# Side-chain requirements of a nanobody interface with a DUF982 protein

The target, a DUF982 domain-containing protein from Mesorhizobium (possibly one domain of it), has the sequence: MTDRKSFDSPVKLQVGGDKTLRTVKSVEGACEVLIDWPHARRGPFYQSAREVVEAAIAGTATPQQAREAFAALAAHAGVIVDE

The starting binder, a 126-residue nanobody, has the sequence: QVQLVESGGGSVQAGGSLRLSCAASGNSFSILNAGWFRQAPGKEREGVAALVAANGASYYADSVKGRFTVSLDNAKNTVYLQMNSLKPEDTALYYCAAYIKRRLSDSGETEYKFYWGQGTQVTVSA

Co-folded model of the target and the binder:
């Protein structure tokens, strides 16, 4: 695992009212999606994604760990596009 | 493919405890993120607990913090939910869910997929 904060493979989402494809390639990209995550949908899977993404930004978790937590949130929320 | 099967549900008096189990079975897989959800009659499904397998960190809905504990036994590929100090408000159908990485034996390709169990009923009487 490199320290570039890039994911080994992107996480693809369909977001917004028009279902626009979003391709998230990095810890920073995941953070941007989480900032806009609906407050009503911020349960335990959101909490885990935010915490691991923040840890990866700080260098105490790997980018792949952040990808895994973020993708789990997106999959649970039903917005992930085929992996 | 991977299959999640919950067990351990039942009826209990308020103040009691139950432990739910969720066994994952299949070939060549690892659990990346796992958790529990619940749905009471007439309500939306809500997240109860989540666990990150890589570091063991756990996260909980406010309504269950301090009473419920999620854990993972990697050797058994089983996710647990220990529920203590149960209240009538905890009555619901409880679902196991997991985000799973799987290596396909014929191609060597990696698949990531979110799986749900069928649910186990928990009923807490006053």
């Amino acid at each position: 695992m490199t320290d570039r904060k890039s994911f080994d493979s992107p996480v693809k989402l369909q977001v917004g009212g028009d279902k626009t494809l979003r391709t998230v390639k990095s810890v920073e990209g995941a953070c941007e999606v989480l900032i806009d995550w609906p407050h009503a949908r911020r349960g335990p899977f959101y909490q885990s994604a935010r915490e691991v993404v923040e840890a990866a930004i700080a260098g105490t978790a790997t980018p792949q760990q952040a990808r895994e937590a973020f993708a789990a949130l997106a999959a649970h929320a039903g917005v992930i596009v085929d992996e | 493919q991977v299959q999640l099967v919950e067990s351990g549900g039942g009826s209990v008096q308020a103040g009691g405890s139950l432990r739910l189990s969720c066994a994952a079975s299949g070939n060549s897989f690892s659990i990346l993120n796992a958790g529990w959800f619940r749905q009471a009659p007439g309500k939306e499904r809500e997240g109860v607990a989540a666990l990150v397998a890589a570091n063991g960190a756990s996260y909980y809905a406010d309504s269950v913090k301090g009473r419920f504990t999620v854990s993972l036994d990697n050797a058994k590929n089983t996710v647990y939910l220990q529920m203590n100090s149960l209240k009538p408000e905890d009555t619901a159908l409880y679902y196991c869910a997991a985000y799973i990485k799987r290596r396909l034996s014929d191609s060597g390709e990696t698949e990531y997929k979110f799986y749900w169990g069928q649910g186990t009923q928990v009923t807490v009487s006053a």

The site is largely helical, comprising target residues from Pro44 to Val52 and from Gln64 to His76, with Glu83 on a loop. The binder meets the first stretch mainly through Ala50 and Tyr59 of CDR2, and the second through CDR1, CDR3 and Ala54. Its framework residue Phe37 touches both. Numbering is sequential along each chain and follows no antibody scheme.

All structures and binding outcomes here are computational estimates, and none has been measured. Each trial mutates the best design so far, termed the incumbent.

## 1. Y59L

Introducing Y59L into the binder sharply decreases its predicted affinity. The binder's Tyr59 lies against target Pro44, Gln47, Ser48 and Glu51, whereas the leucine variant cannot be placed reliably. Leucine probably lacks the reach and flat face to cover this partly polar patch.

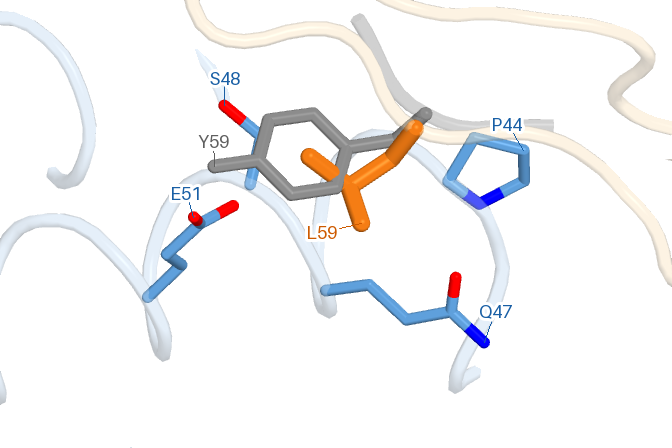
Y59L beside target Pro44, Gln47, Ser48 and Glu51, with the old side chain gray, the new one orange and target residues blue. Here and below, any dashes link polar atoms that lie close in one sampled model; some don't hold up in repeat predictions, and the text doesn't count them.

## 2. Y99I

Here Y99I greatly lowers predicted binding. Tyr99, in the binder's CDR3, covers target Ala71, Ala72 and Ala75 and hydrogen-bonds to Glu83. No convincing complex forms with isoleucine, which offers neither a ring to lie over the alanines nor a polar tip.

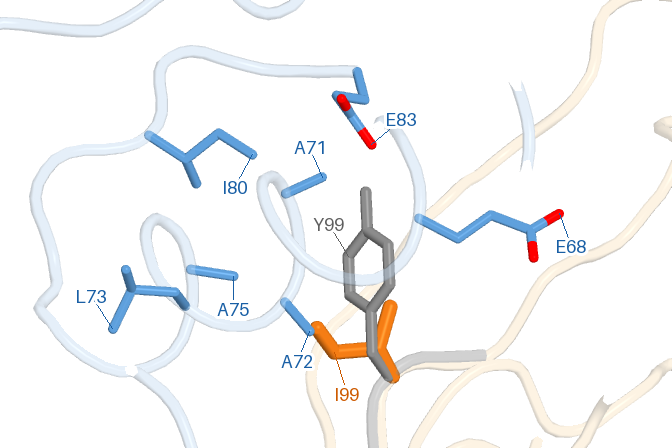
Y99I laid onto the earlier design's pose, near target Ala71, Ala72, Ala75 and Glu83.

## 3. F114M

The F114M variant is set against the incumbent, and its predicted binding is superior. The binder's Phe114, in CDR3, touches target Phe45, Ala75 and His76, while methionine keeps only the latter two. A flexible chain may settle more comfortably, although the contacts do not explain the gain. F114M is carried forward.

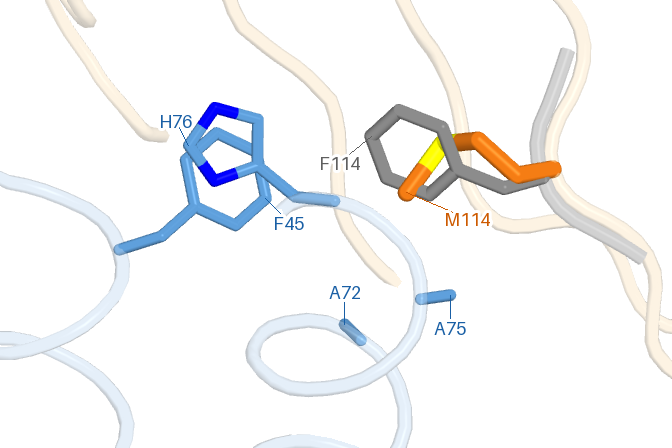
F114M beside target Phe45, Ala72, Ala75 and His76.

## 4. Y99F

Introducing Y99F markedly reduces the modelled affinity. The binder's Tyr99 still covers target Ala71, Ala72 and Ala75, yet removing just its hydroxyl leaves the binding mode uncertain. The polar tip therefore seems important, though the earlier bond to target Glu83 is not seen in this incumbent and cannot be assumed to be the cause.

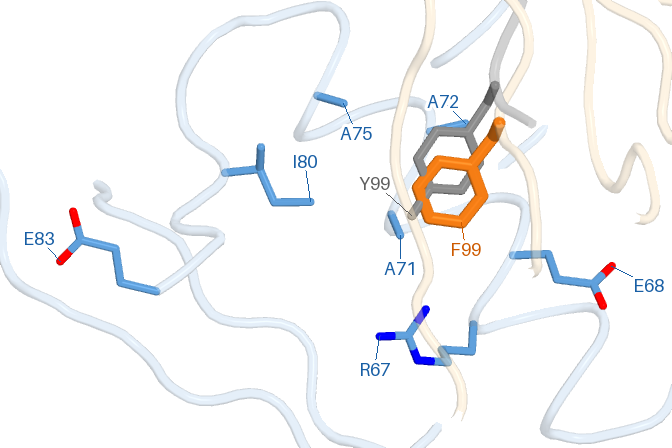
Y99F among target Arg67, Ala71, Ala72, Ala75 and Glu83.

## 5. A50M

Here A50M lowers computed binding substantially. The binder's Ala50 sets its methyl group against target Pro44 and Phe45, and the methionine variant has no dependable pose. Both residues are nonpolar, which suggests a shortage of room.

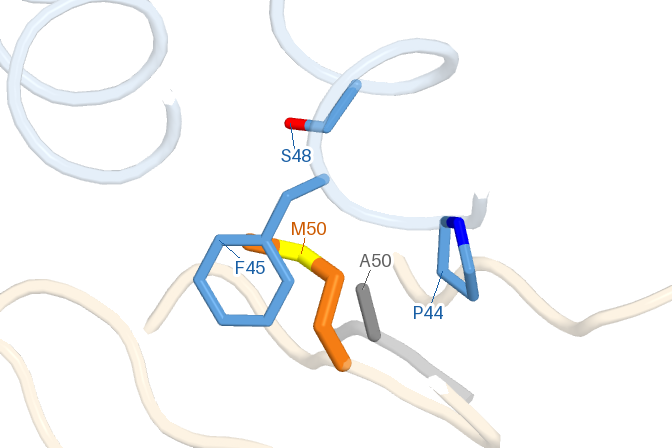
A50M beside target Pro44, Phe45 and Ser48.

## 6. L32Y/G35D/Y112Q

Against the incumbent, L32Y/G35D/Y112Q is predicted to bind far more weakly. In the binder's CDR1, Leu32 rests against target Glu68 and Gly35 grazes Phe45, while Tyr112 of CDR3 brushes target Gln64, Arg67, Glu68 and Glu83. The variant's placement is unresolved. A carboxylate beside the phenylalanine ring could be costly, but no single mutation can be blamed.

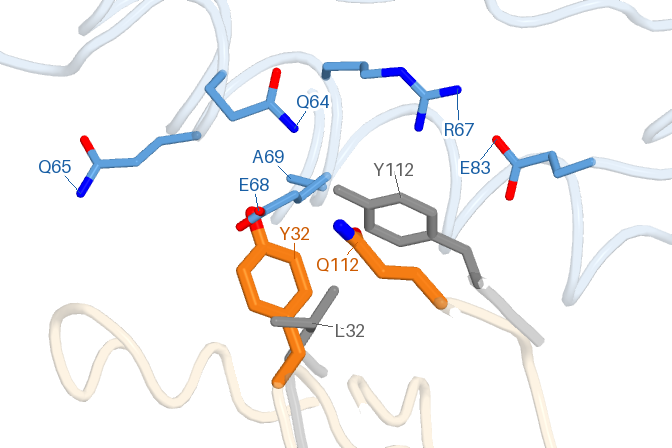
Y112Q and L32Y laid onto the earlier design's pose, near target Gln64, Arg67, Glu68 and Glu83.

## 7. A50F

Introducing A50F causes a large drop in expected affinity. The close fit of the binder's Ala50 to target Pro44 and Phe45 gives way to an unreliable model. Stacking between rings might seem attractive, but this result and that for methionine both point to a space too small for a large side chain.

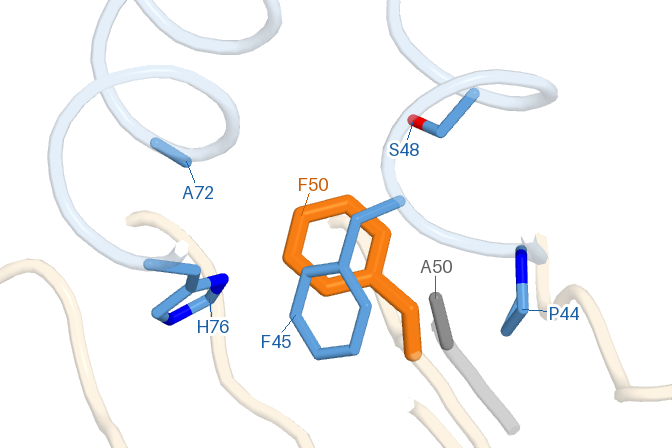
A50F near target Pro44, Phe45, Ser48 and His76.

## 8. N33F/Y59I/Y99W

Here N33F/Y59I/Y99W strongly lowers predicted binding. The binder loses Asn33, a CDR1 residue touching target Ala72, together with the tyrosines covering the Pro44 patch and the alanines. No credible arrangement emerges. The loss agrees with earlier tyrosine replacements, but cannot be apportioned among the mutations.

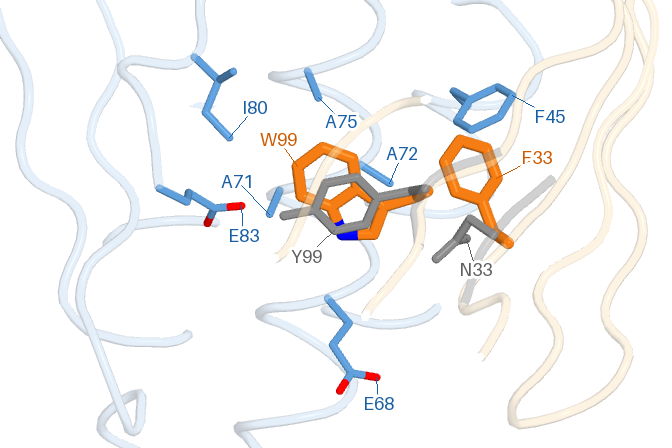
Y99W and N33F laid onto the earlier design's pose, near target Phe45, Ala71, Ala72 and Ala75.

## 9. Y59E

Set against the incumbent, Y59E is much inferior in modelled binding. Glutamate removes the binder's ring from target Pro44, Gln47, Ser48 and Glu51, and the complex becomes ill defined. Repulsion from Glu51 may contribute, but neutral leucine also fares badly, so loss of the tyrosine itself is the simpler explanation.

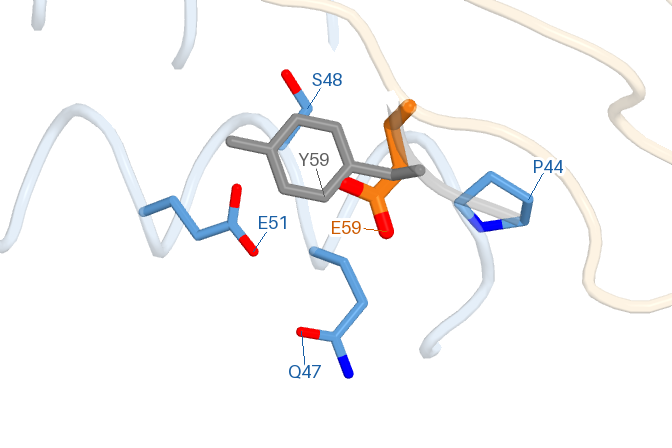
Y59E beside target Pro44, Gln47, Ser48 and Glu51.

## 10. A50L/Y59W/Y112K

Introducing A50L/Y59W/Y112K severely decreases the computed affinity. The binder's Ala50 and Tyr59, both neighbors of target Pro44, are enlarged, and Tyr112 becomes a cation where it had skimmed target Arg67 and nearby glutamates. The variant cannot be positioned with confidence. Crowding at position 50 is plausible, so this trial says little about tryptophan or lysine alone.

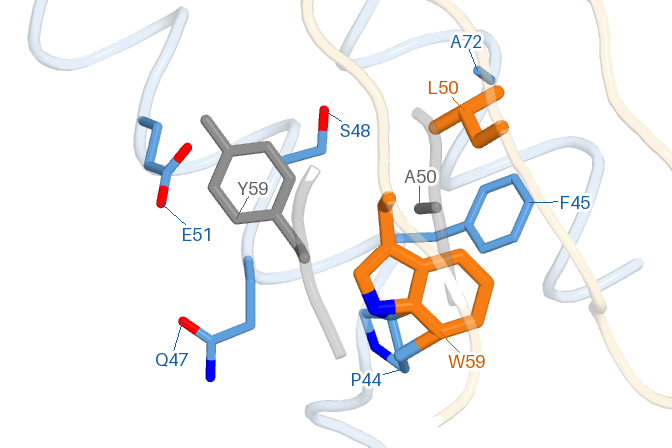
Y59W and A50L near target Pro44, Phe45, Gln47, Ser48 and Glu51.

## 11. N33R

Here N33R keeps predicted binding about steady. Where the binder's Asn33 touches target Ala72, arginine hydrogen-bonds to Ser48, forms a salt bridge with Glu68 and contacts Ala69. The binder's Met114 also reaches target Phe45. The cost of desolvating and ordering a long charged chain may cancel these additions, and the incumbent keeps Asn33.

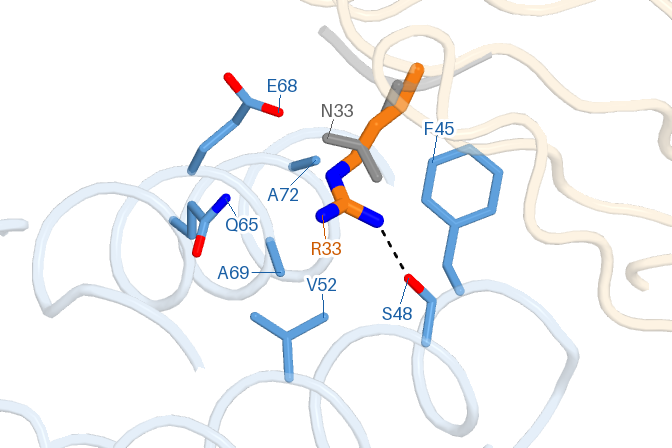
N33R among target Ser48, Glu68, Ala69 and Ala72.

## 12. L32N/G35L/M114S

The L32N/G35L/M114S variant falls far below the incumbent in expected binding. The binder gives up nonpolar side chains beside target Glu68 (Leu32) and Ala75 and His76 (Met114), and adds bulk at Gly35, near target Phe45. No trustworthy pose results. Lost packing, crowding or both could be responsible.

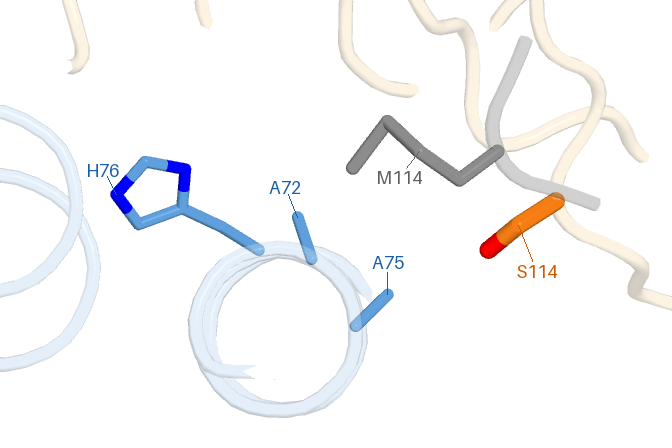
M114S beside target Ala72, Ala75 and His76.

## 13. V52N

Introducing V52N increases the predicted affinity. Valine at this CDR2 position only grazes target Ser48, and asparagine makes similarly light contact with Ser48 and with the target's Val52 and Ala69. An amide may suit the serine hydroxyl better, although such faint contacts explain little. V52N joins F114M in the incumbent.

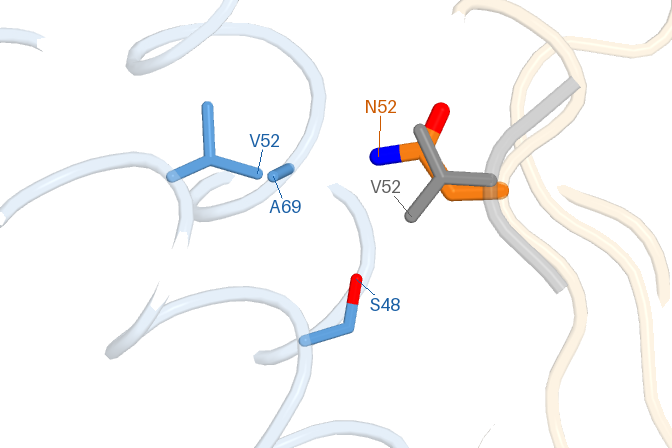
The binder's V52N near target Ser48, Val52 and Ala69.

## 14. G35M

Here G35M lowers modelled binding steeply. The binder's Gly35 just reaches target Phe45, and with methionine the docking becomes doubtful. Every variant that adds a side chain here has fared badly, and this isolated change suggests that the target's ring needs the space glycine leaves.

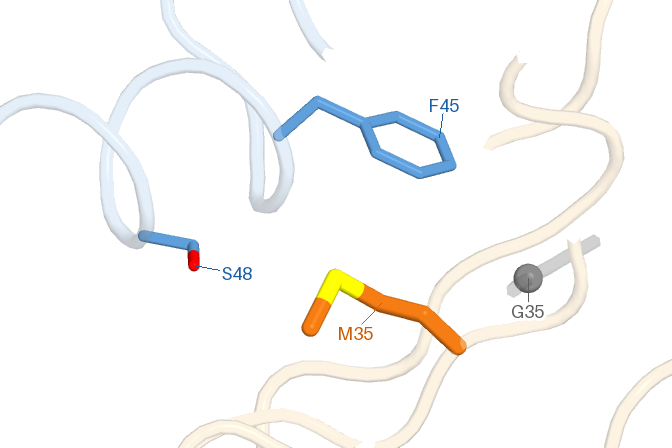
G35M beside target Phe45 and Ser48.

## 15. D106Y/K113Y/M114F

Compared with the incumbent, D106Y/K113Y/M114F is superior in predicted binding. Binder positions 106 and 113 make no persistent target contact before or after, and the restored Phe114 touches target Ala75, where methionine also reached His76.

The gains appear elsewhere in CDR3: Tyr99 hydrogen-bonds to target Arg67, Lys101 forms a salt bridge with target Glu68, and Tyr112 rests against Arg67. The loop may be better arranged, but no mutation can be credited individually. All three are carried forward.

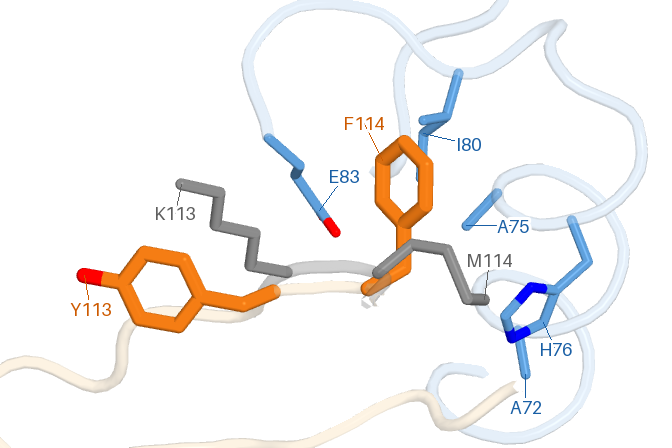
M114F and K113Y near target Ala72, Ala75, His76 and Glu83.

## 16. F114W

Introducing F114W greatly decreases the expected affinity. Tryptophan exchanges the binder's contact with target Ala75 for contacts with Phe45, Ala72 and His76. Meanwhile the binder's Lys101 loses its salt bridge to target Glu68, and Tyr112 its packing against Arg67. The larger ring apparently displaces CDR3 at a cost exceeding any local gain.

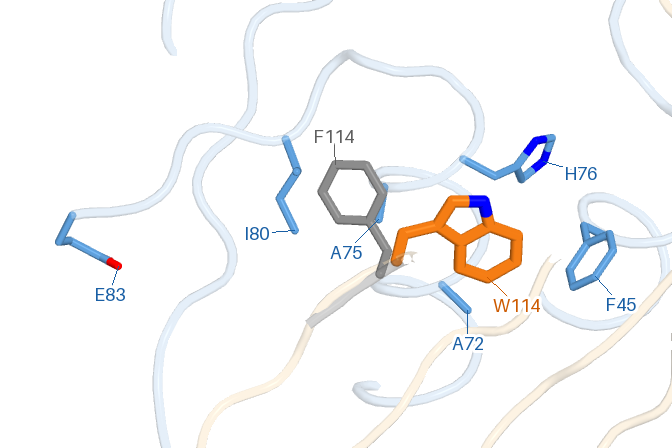
F114W among target Phe45, Ala72, Ala75 and His76.

## 17. Y112N

Here Y112N lowers computed binding by a wide margin. The binder's Tyr112 now hydrogen-bonds to target Gln64 and Glu68 and lies against Arg67, Glu68 and Glu83. Asparagine retains only the bond to Glu68. A short amide seemingly cannot replace a ring that covers these long side chains while extending a hydroxyl among them.

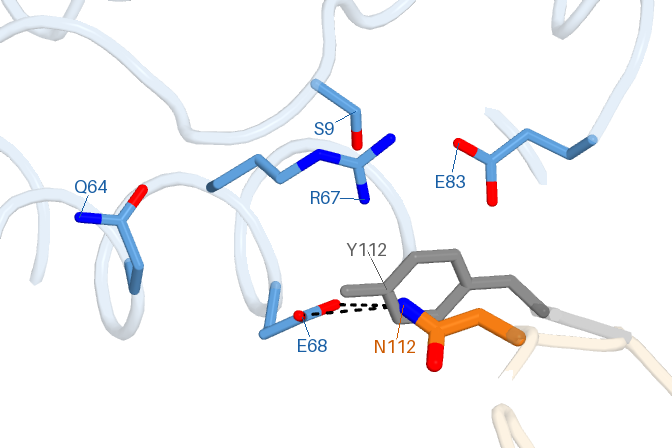
Y112N near target Gln64, Arg67, Glu68 and Glu83.

## 18. N33G

The N33G variant is set against the incumbent, and its predicted binding is far inferior. Glycine removes the binder side chain touching target Ala72, and no well-defined complex remains. Since arginine was tolerated, the cause is probably an empty space or a looser CDR1 more than loss of the amide specifically.

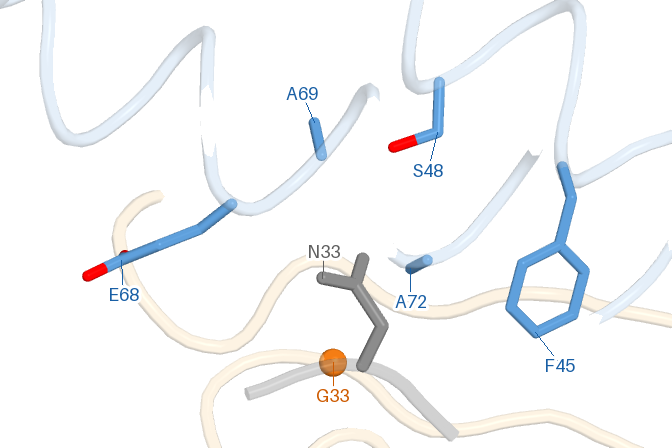
N33G near target Phe45, Glu68, Ala69 and Ala72.

## 19. N33T

Introducing N33T increases the modelled affinity. The binder's threonine preserves asparagine's contact with target Ala72 and adds one with Phe45. Its compact, branched side chain plausibly fills this nonpolar spot, which glycine leaves vacant and arginine reaches beyond. N33T is retained.

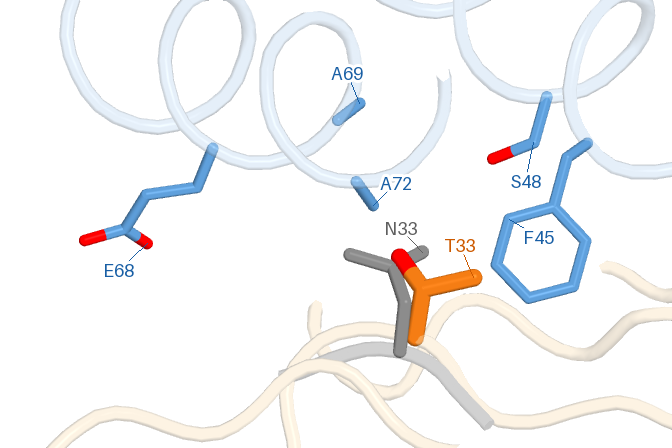
N33T near target Phe45, Ser48, Ala69 and Ala72.

## The resulting design and what the target requires

The best design overall is N33T/V52N/D106Y/K113Y, with Phe114 restored. It is predicted to bind far better than the starting nanobody, through a confidently modelled interface.

Its sequence is: QVQLVESGGGSVQAGGSLRLSCAASGNSFSILTAGWFRQAPGKEREGVAALNAANGASYYADSVKGRFTVSLDNAKNTVYLQMNSLKPEDTALYYCAAYIKRRLSYSGETEYYFYWGQGTQVTVSA

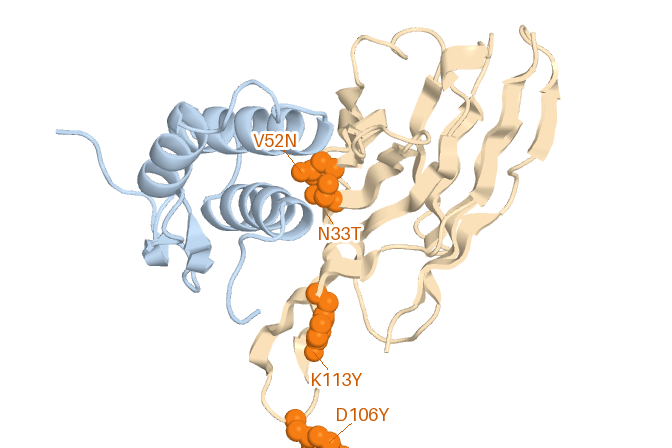
The whole final complex, with the target pale blue, the binder pale orange and side chains that differ from the start as orange spheres.

The predictions favor tyrosine at three binder positions, each pairing a broad ring with a polar tip. In the final model, Tyr59 covers target Pro44, Gln47 and Ser48 and hydrogen-bonds to Glu51. Tyr99 lies over target Ala71, Ala72 and Ala75 and bonds to Glu83. Tyr112 rests against target Arg67 and bonds to Gln64 and Glu68.

Around target Phe45, size appears decisive. The models prefer binder Gly35 and Ala50, a compact Thr33, and phenylalanine or methionine at 114, with Phe37 alongside. Polar partners complete the interface: binder Asn52 hydrogen-bonds to target Ser48, the backbone of binder Tyr60 bonds to target Gln47, and binder Lys101 pairs with target Glu68, which Leu32 also touches. The binder's Tyr106 and Tyr113 may help indirectly, but their separate effects are unknown.

The predictions argue against replacing the interface tyrosines, even by phenylalanine at 99, and against bulk at 35 or 50, glycine at 33 and tryptophan at 114. They favor side chains that fit the available space and preserve neighboring interactions over those that merely add contacts.